The starting design is a nanobody directed at an Spx/MgsR family transcriptional regulator from Betaproteobacteria.

Target: MITLHGIPNCDTVKKARAWLEEHGRPYAFHDFKKMGVPEAELDRWLAEVGWERLLNRSGTTWRKLDEAVRAAVVDAASARALMLAQASVIKRPVTRWPDGVTTVGYSAEAYAVRLASLA

Starting design: EVQLVESGGGLVQPGGSLRLSCAASGFTFSKSPMGWFRQAPGQEREFVAWIFAGGGGAYYSDSAKGRFTISRDNAKNTVYLQMNSLKPEDTGVYFCAKVNISPSGKVEADSWGQGTQVTVSS

Modelled complex:
């Protein structure tokens, strides 16, 4: 089972979902806004990927944060706390693949590599 | 109901130290960022410091940086402010606050304690 985590109206999430549908791959979707950020999964993502790769510092949510907030994010623990408070700072989608691999973000090339690995 | 109870204030000479404590109840303390604010007579409350729920990251006002340390003990539902090298300008009522990050990205207080008086005088 492929599981995507994110926010449904985010452009990269929409592209990722469309790609999987075009390639006939079923997937589950975890909506951060409706279901919250899953704390146990977040801990796995932080351990596997690292907080710097998981944190979206390129997005408008991060850029709109006051310096008092941004300057306080300095390690995995502080990044975790921000992600739980502001799910929009998590890079999207976070994808759990059936072989247990976690990927962050979307590209058609990366997704094609993942599907090839599962064949 | 959110309850925040500050303690540890008092009278101290310039250059002295105090440790403030805030006992929290009525919410999931371990999931809430916390802060300290202060108010001198005739002034608006001003930000002193805040700390993430996990205790990893913190931020200080320019006047507190280097002299004050915020910390928390999630097992005891308590947040602390260690104040060193106190100056007469630090005199005021110190408030513990439950804070959040607003949609506009600012740290804002949701709830306040009743405050504890700190007086720095010869």
């Amino acid at each position: 089972m492929i599981t995507l985590h994110g926010i449904p109206n985010c452009d990269t999430v929409k592209k990722a979902r469309a790609w999987l549908e075009e390639h006939g791959r079923p997937y589950a979707f975890h909506d951060f806004k409706k279901m919250g950020v899953p704390e146990a999964e977040l801990d796995r993502w932080l351990a596997e990927v690292g907080w710097e790769r998981l944190l979206n510092r390129s997005g408008t949510t991060w850029r709109k944060l006051d310096e008092a907030v941004r300057a306080a994010v300095v390690d995995a623990a502080s990044a975790r706390a921000l992600m739980l408070a502001q799910a929009s700072v998590i890079k999207r989608p976070v994808t759990r693949w059936p072989d247990g691999v976690t990927t962050v973000g979307y590209s058609a090339e990366a997704y094609a590599v993942r599907l090839a690995s599962l064949a | 109901e959110v309850q925040l109870v500050e303690s540890g204030g008092g009278l101290v000479q310039p250059g002295g130290s105090l440790r403030l404590s805030c006992a929290a109840s009525g919410f999931t303390f371990s999931k809430s960022p916390m802060g300290w604010f202060r108010q001198a007579p005739g002034q608006e409350r001003e930000f002193v410091a805040w700390i993430f729920a996990g205790g990893g990251g913190a931020y200080y006002s320019d006047s507190a940086k280097g002299r004050f340390t915020i910390s928390r003990d999630n097992a005891k539902n308590t947040v602390y402010l260690q104040m060193n090298s106190l100056k007469p300008e630090d005199t005021g009522v110190y408030f513990c606050a439950k804070v959040n990050i607003s949609p506009s990205g600012k740290v804002e207080a949701d709830s306040w304690g009743q405050g504890t008086q700190v007086t720095v005088s010869s």

No binding was measured; all structures and effects described here are computed predictions. Residues are numbered sequentially along each chain, not by an antibody scheme.

The binder sits on a largely helical patch. In CDR2, W50 lies against target A68, V69 and A72 and hydrogen-bonds to the A68 backbone, while F52 and Y59 cover adjoining, mostly nonpolar surface. In CDR3, I101 meets target V69 and G105 bonds to target D66. K31 in CDR1 forms a salt bridge with target E39.

## Candidate 1: I101W

I101W enlarges the CDR3 side chain that rests on target V69. Predicted binding is greatly weakened relative to the parent, meaning the best design so far, here the starting one. The candidate cannot be placed reliably on the target, so its contacts are unknown. The indole may be too bulky for a space that suits isoleucine.

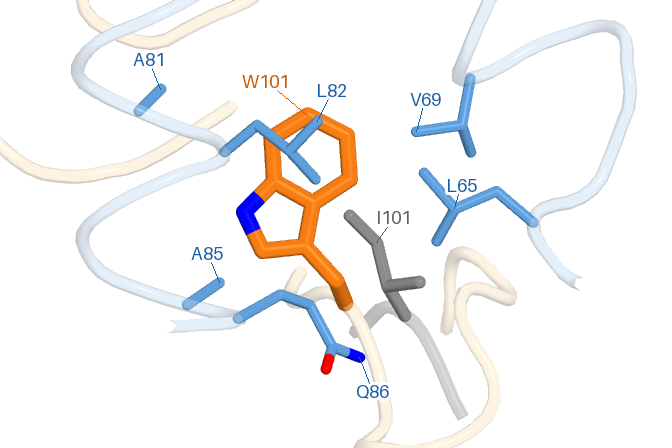
I101W is shown with the old side chain in gray, the new one in orange, and target L65, V69, L82 and Q86 in blue. Each close-up shows one of several predicted models, with close polar atoms joined by dashes; the text counts only contacts that most of the models share.

## Candidate 2: G105N

G105N adds a polar side chain where the CDR3 backbone hydrogen-bonds to the backbone of target D66, a loop residue. Computed affinity is far lower than the parent's, and glycine stays. No dependable binding geometry emerges. Asparagine may disturb the meeting of the two loops, although the contacts do not show how.

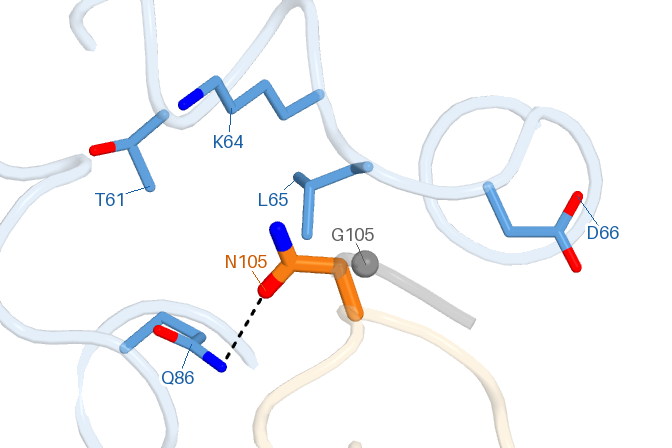
G105N is shown with target K64, L65, D66 and Q86.

## Candidate 3: Y59T

Y59T removes the CDR2 ring that covers target A68 and A71. With this substitution, binding is expected to be severely compromised. The binder's position becomes uncertain. Alanines leave a shallow helical surface that a broad ring can cover, and threonine is probably too short to do the same.

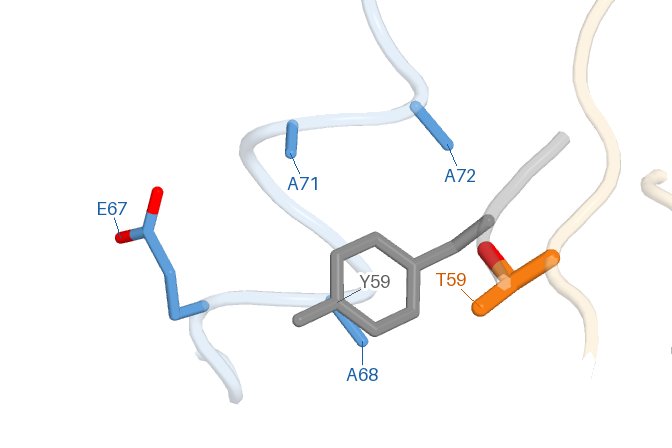
Y59T appears beside target E67, A68, A71 and A72.

## Candidate 4: G57K

G57K puts a long, positive side chain on a CDR2 glycine that only grazes target A72 and S78. It yields a binder predicted to grip the target far less firmly than the parent. No convincing complex forms, possibly because the loop needs glycine's small size or backbone freedom here.

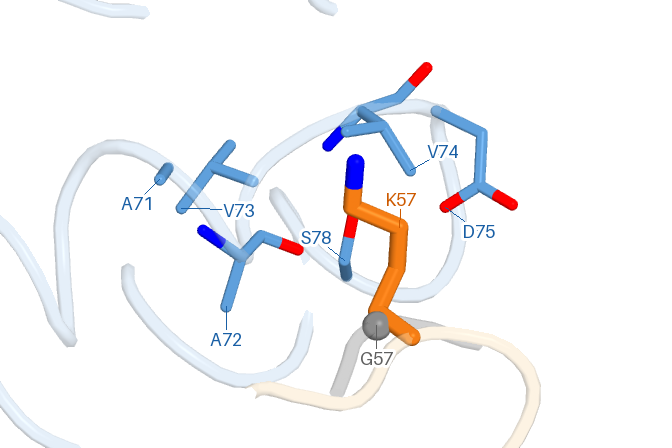
G57K is laid onto the parent's pose near target A72, V74, D75 and S78.

## Candidate 5: F52D

F52D replaces the CDR2 ring nestled among target A72, V73, S78, A81 and L82 with a short acid. Modelled binding deteriorates sharply, and the parent is retained. The new contacts cannot be assigned. Aspartate likely gives up nonpolar packing and brings a charge that is costly to bury on this patch.

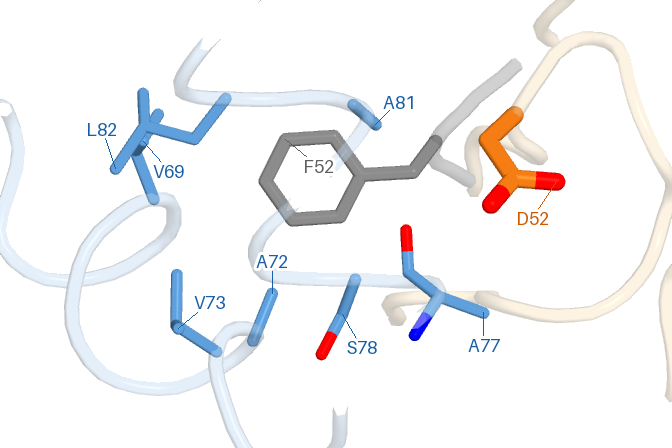
F52D is shown among target A72, V73, S78, A81 and L82.

## Candidate 6: G105F

G105F places an aromatic ring on the CDR3 residue whose backbone pairs with target D66. Predicted binding stays about where it was, and the substitution is not carried forward. F105 keeps the backbone hydrogen bond and lies against target K64, L65 and Q86. The added packing may just offset a cost of losing glycine, so more contact need not mean a better design.

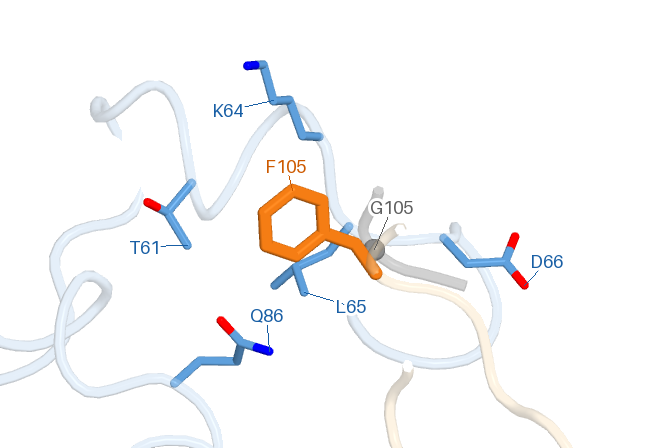
G105F appears with target K64, L65, D66 and Q86.

## Candidate 7: F52W

F52W enlarges the CDR2 ring that contacts target A72, V73, S78, A81 and L82. Predicted binding is improved, and this candidate becomes the parent. W52 trades the contact with target V73 for one with V69, keeps the others, and hydrogen-bonds to the A72 backbone. The indole probably suits the site because it combines a broad nonpolar face with an NH donor that phenylalanine lacks.

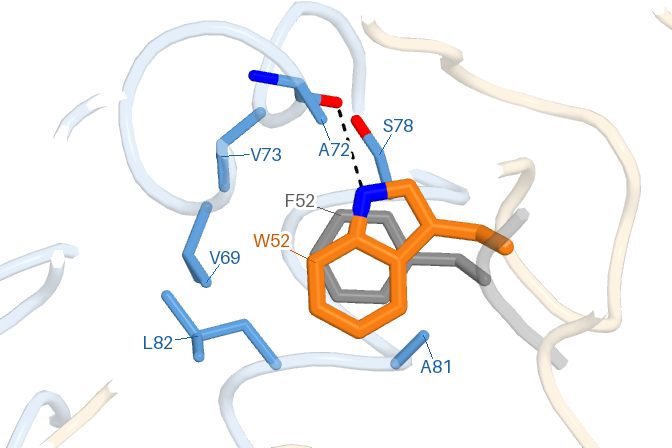
F52W is shown among target V69, A72, V73, S78, A81 and L82.

## Candidate 8: W52E

W52E puts an acid in place of the indole that bonds to the target A72 backbone and contacts V69, A72, S78, A81 and L82. Computed affinity is far lower, so W52 stays. The binder has no well-defined placement. As with aspartate, the likely cause is a charge facing nonpolar surface, with no ring left to cover it.

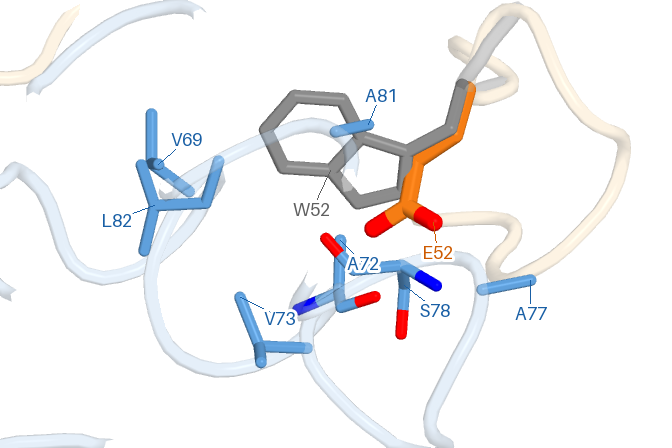
W52E is laid onto the parent's pose near target V69, A72, S78, A81 and L82.

## Candidate 9: S102D

S102D introduces a negative charge at a CDR3 serine in marginal contact with target Q86. Binding is expected to be badly compromised relative to the parent. No reliable arrangement is obtained, and so slight an original contact does not explain the loss. An effect on the shape of CDR3 is one possibility.

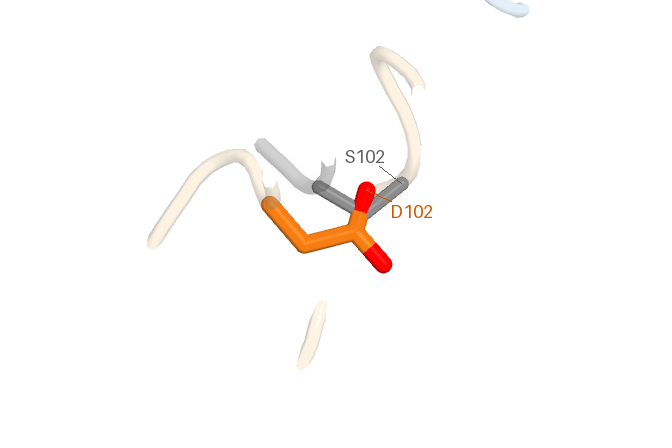
S102D is shown with no target residue close enough to be drawn.

## Candidate 10: G105A

G105A adds only a methyl group where the binder's backbone bonds to target D66. The resulting binder is predicted to hold the target far less firmly, and glycine is kept. Its contacts are unresolved. Size alone is a poor explanation, since phenylalanine is tolerated in the starting design. Alanine may sacrifice glycine's flexibility without supplying compensating packing.

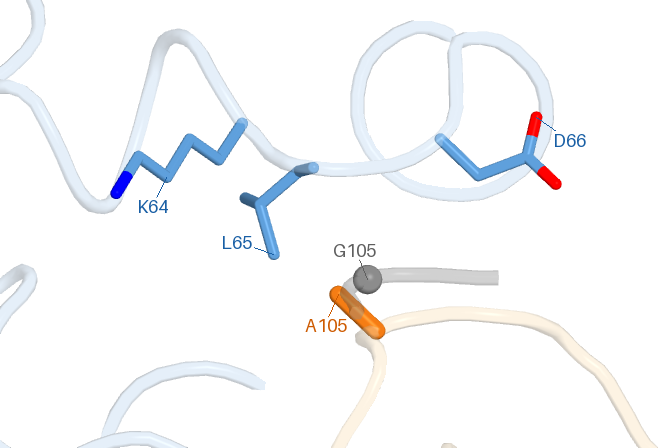
G105A appears beside target K64, L65 and D66.

## Candidate 11: A58F and V107L

A58F enlarges a CDR2 residue that brushes target A72, and V107L lengthens a CDR3 residue that brushes target A68 and V69. Modelled binding improves over the parent, and both substitutions are carried forward.

F58 makes only light contact with target A71 and A72, while the L107 backbone hydrogen-bonds to target D66. Elsewhere, binder K106 now rests against D66, and binder W52 loses its contact with target V69. CDR3 may be settling more closely onto the target loop, but neither substitution can be credited alone.

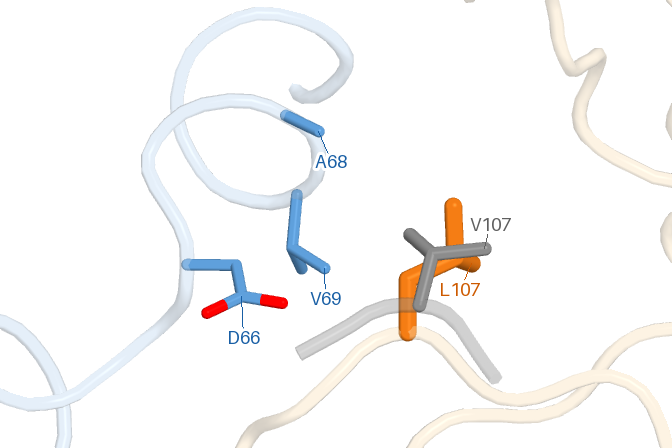
V107L is shown with target D66, A68 and V69.

## Candidate 12: G105E

G105E places an acid at the CDR3 glycine paired with the target D66 backbone. Here predicted binding gets much worse, and the parent stands. No trustworthy complex is available to inspect. Losing glycine may again be costly, and repulsion from D66 could add to the penalty.

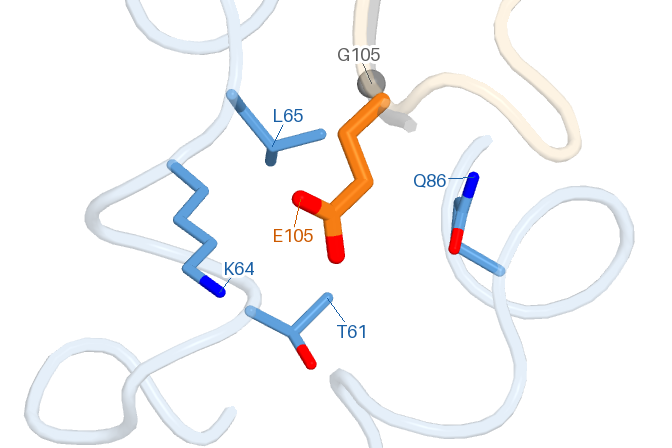
G105E appears with target T61, K64, L65 and Q86.

## Candidate 13: W50E

W50E removes the CDR2 indole that covers target A68, V69 and A72 and bonds to the A68 backbone. Predicted binding is greatly weakened relative to the parent. The binder finds no settled position. Glutamate can neither match the ring's nonpolar area nor donate its hydrogen bond, which plausibly accounts for the loss.

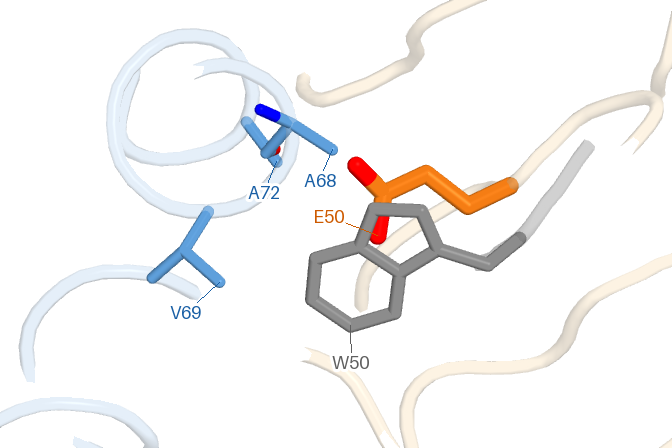
W50E is shown beside target A68, V69 and A72.

## Candidate 14: G57V

G57V adds a branched, nonpolar side chain to a CDR2 glycine that, in this parent, skims target A72 and V74. Computed affinity is far lower, and G57 is retained. The binding geometry is uncertain. Because lysine and valine both fare poorly, limited room or a need for glycine's backbone angles is a likelier cause than charge.

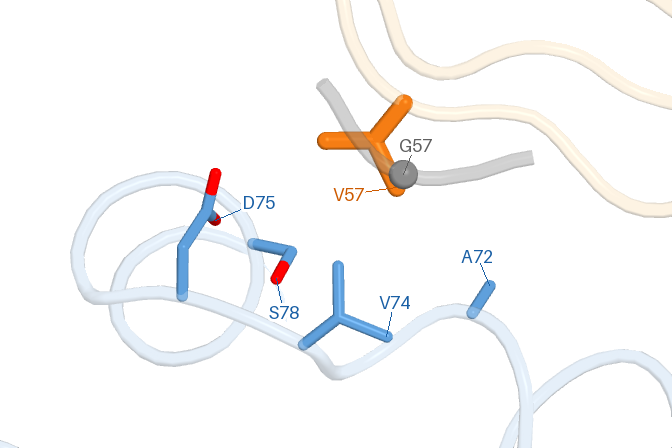
G57V appears with target A72, V74, D75 and S78.

## Candidate 15: F58I and G105W

F58I replaces the CDR2 ring lightly touching target A71 and A72, while G105W puts an indole on the CDR3 residue bonded to target D66. Together they are expected to compromise binding severely, and neither is kept. The complex is too uncertain to yield contacts. Either substitution could be responsible, so the result does not establish how tryptophan alone behaves at position 105.

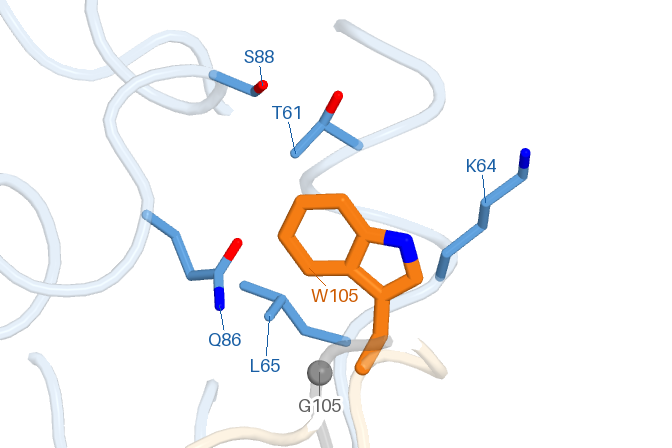
G105W is shown with target T61, K64, L65, Q86 and S88.

## Candidate 16: G56T

G56T adds a small hydroxyl-bearing side chain to a CDR2 glycine at the fringe of target V74 and D75. It yields a binder predicted to grip more firmly than the parent, and it is kept. T56 hydrogen-bonds to target D75. The gain probably comes from giving this acidic loop residue a polar partner at the edge of the nonpolar patch.

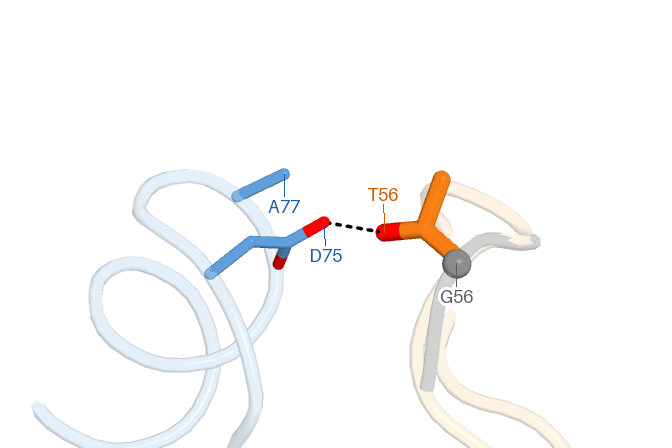
G56T appears beside target D75 and A77.

## The best design and what the target favors

Candidate 16 is the best design overall, carrying F52W, G56T, A58F and V107L. Its predicted binding is far better than the starting design's, and its interface is modelled with moderate confidence.

Final design: EVQLVESGGGLVQPGGSLRLSCAASGFTFSKSPMGWFRQAPGQEREFVAWIWAGGTGFYYSDSAKGRFTISRDNAKNTVYLQMNSLKPEDTGVYFCAKVNISPSGKLEADSWGQGTQVTVSS

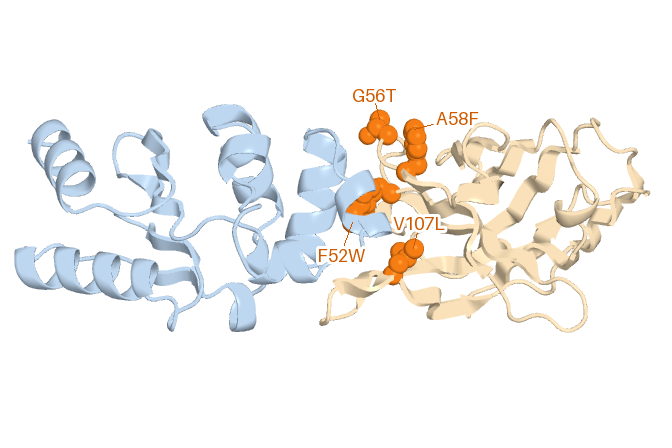
The whole final complex is shown with the target in pale blue, the binder in pale orange, and side chains that differ from the start as orange spheres.

The predictions favor aromatic CDR2 side chains over the target's alanine-rich helices. Binder W50 and Y59 cover the surface around target A68, and W52 covers target A72, S78, A81 and L82, with both tryptophans also bonding to the target backbone. At the rim, a small hydrogen-bonding residue, binder T56, suits target D75.

In CDR3, the predictions favor backbone hydrogen bonds from G105 and L107 to target D66, with binder K106 resting alongside. Binder I101 contacts target V69 and Q86, and the S102 backbone bonds to Q86. F58 and L107 are supported only as a pair, and the starting salt bridge from binder K31 to target E39 is not among the final contacts.

The predictions disfavor acids at binder positions 50, 52, 102 and 105, a short side chain such as threonine at 59, and tryptophan in place of isoleucine at 101. Glycine is the preferred residue at 57 and the safest at 105, where only phenylalanine matches it among the substitutions tried.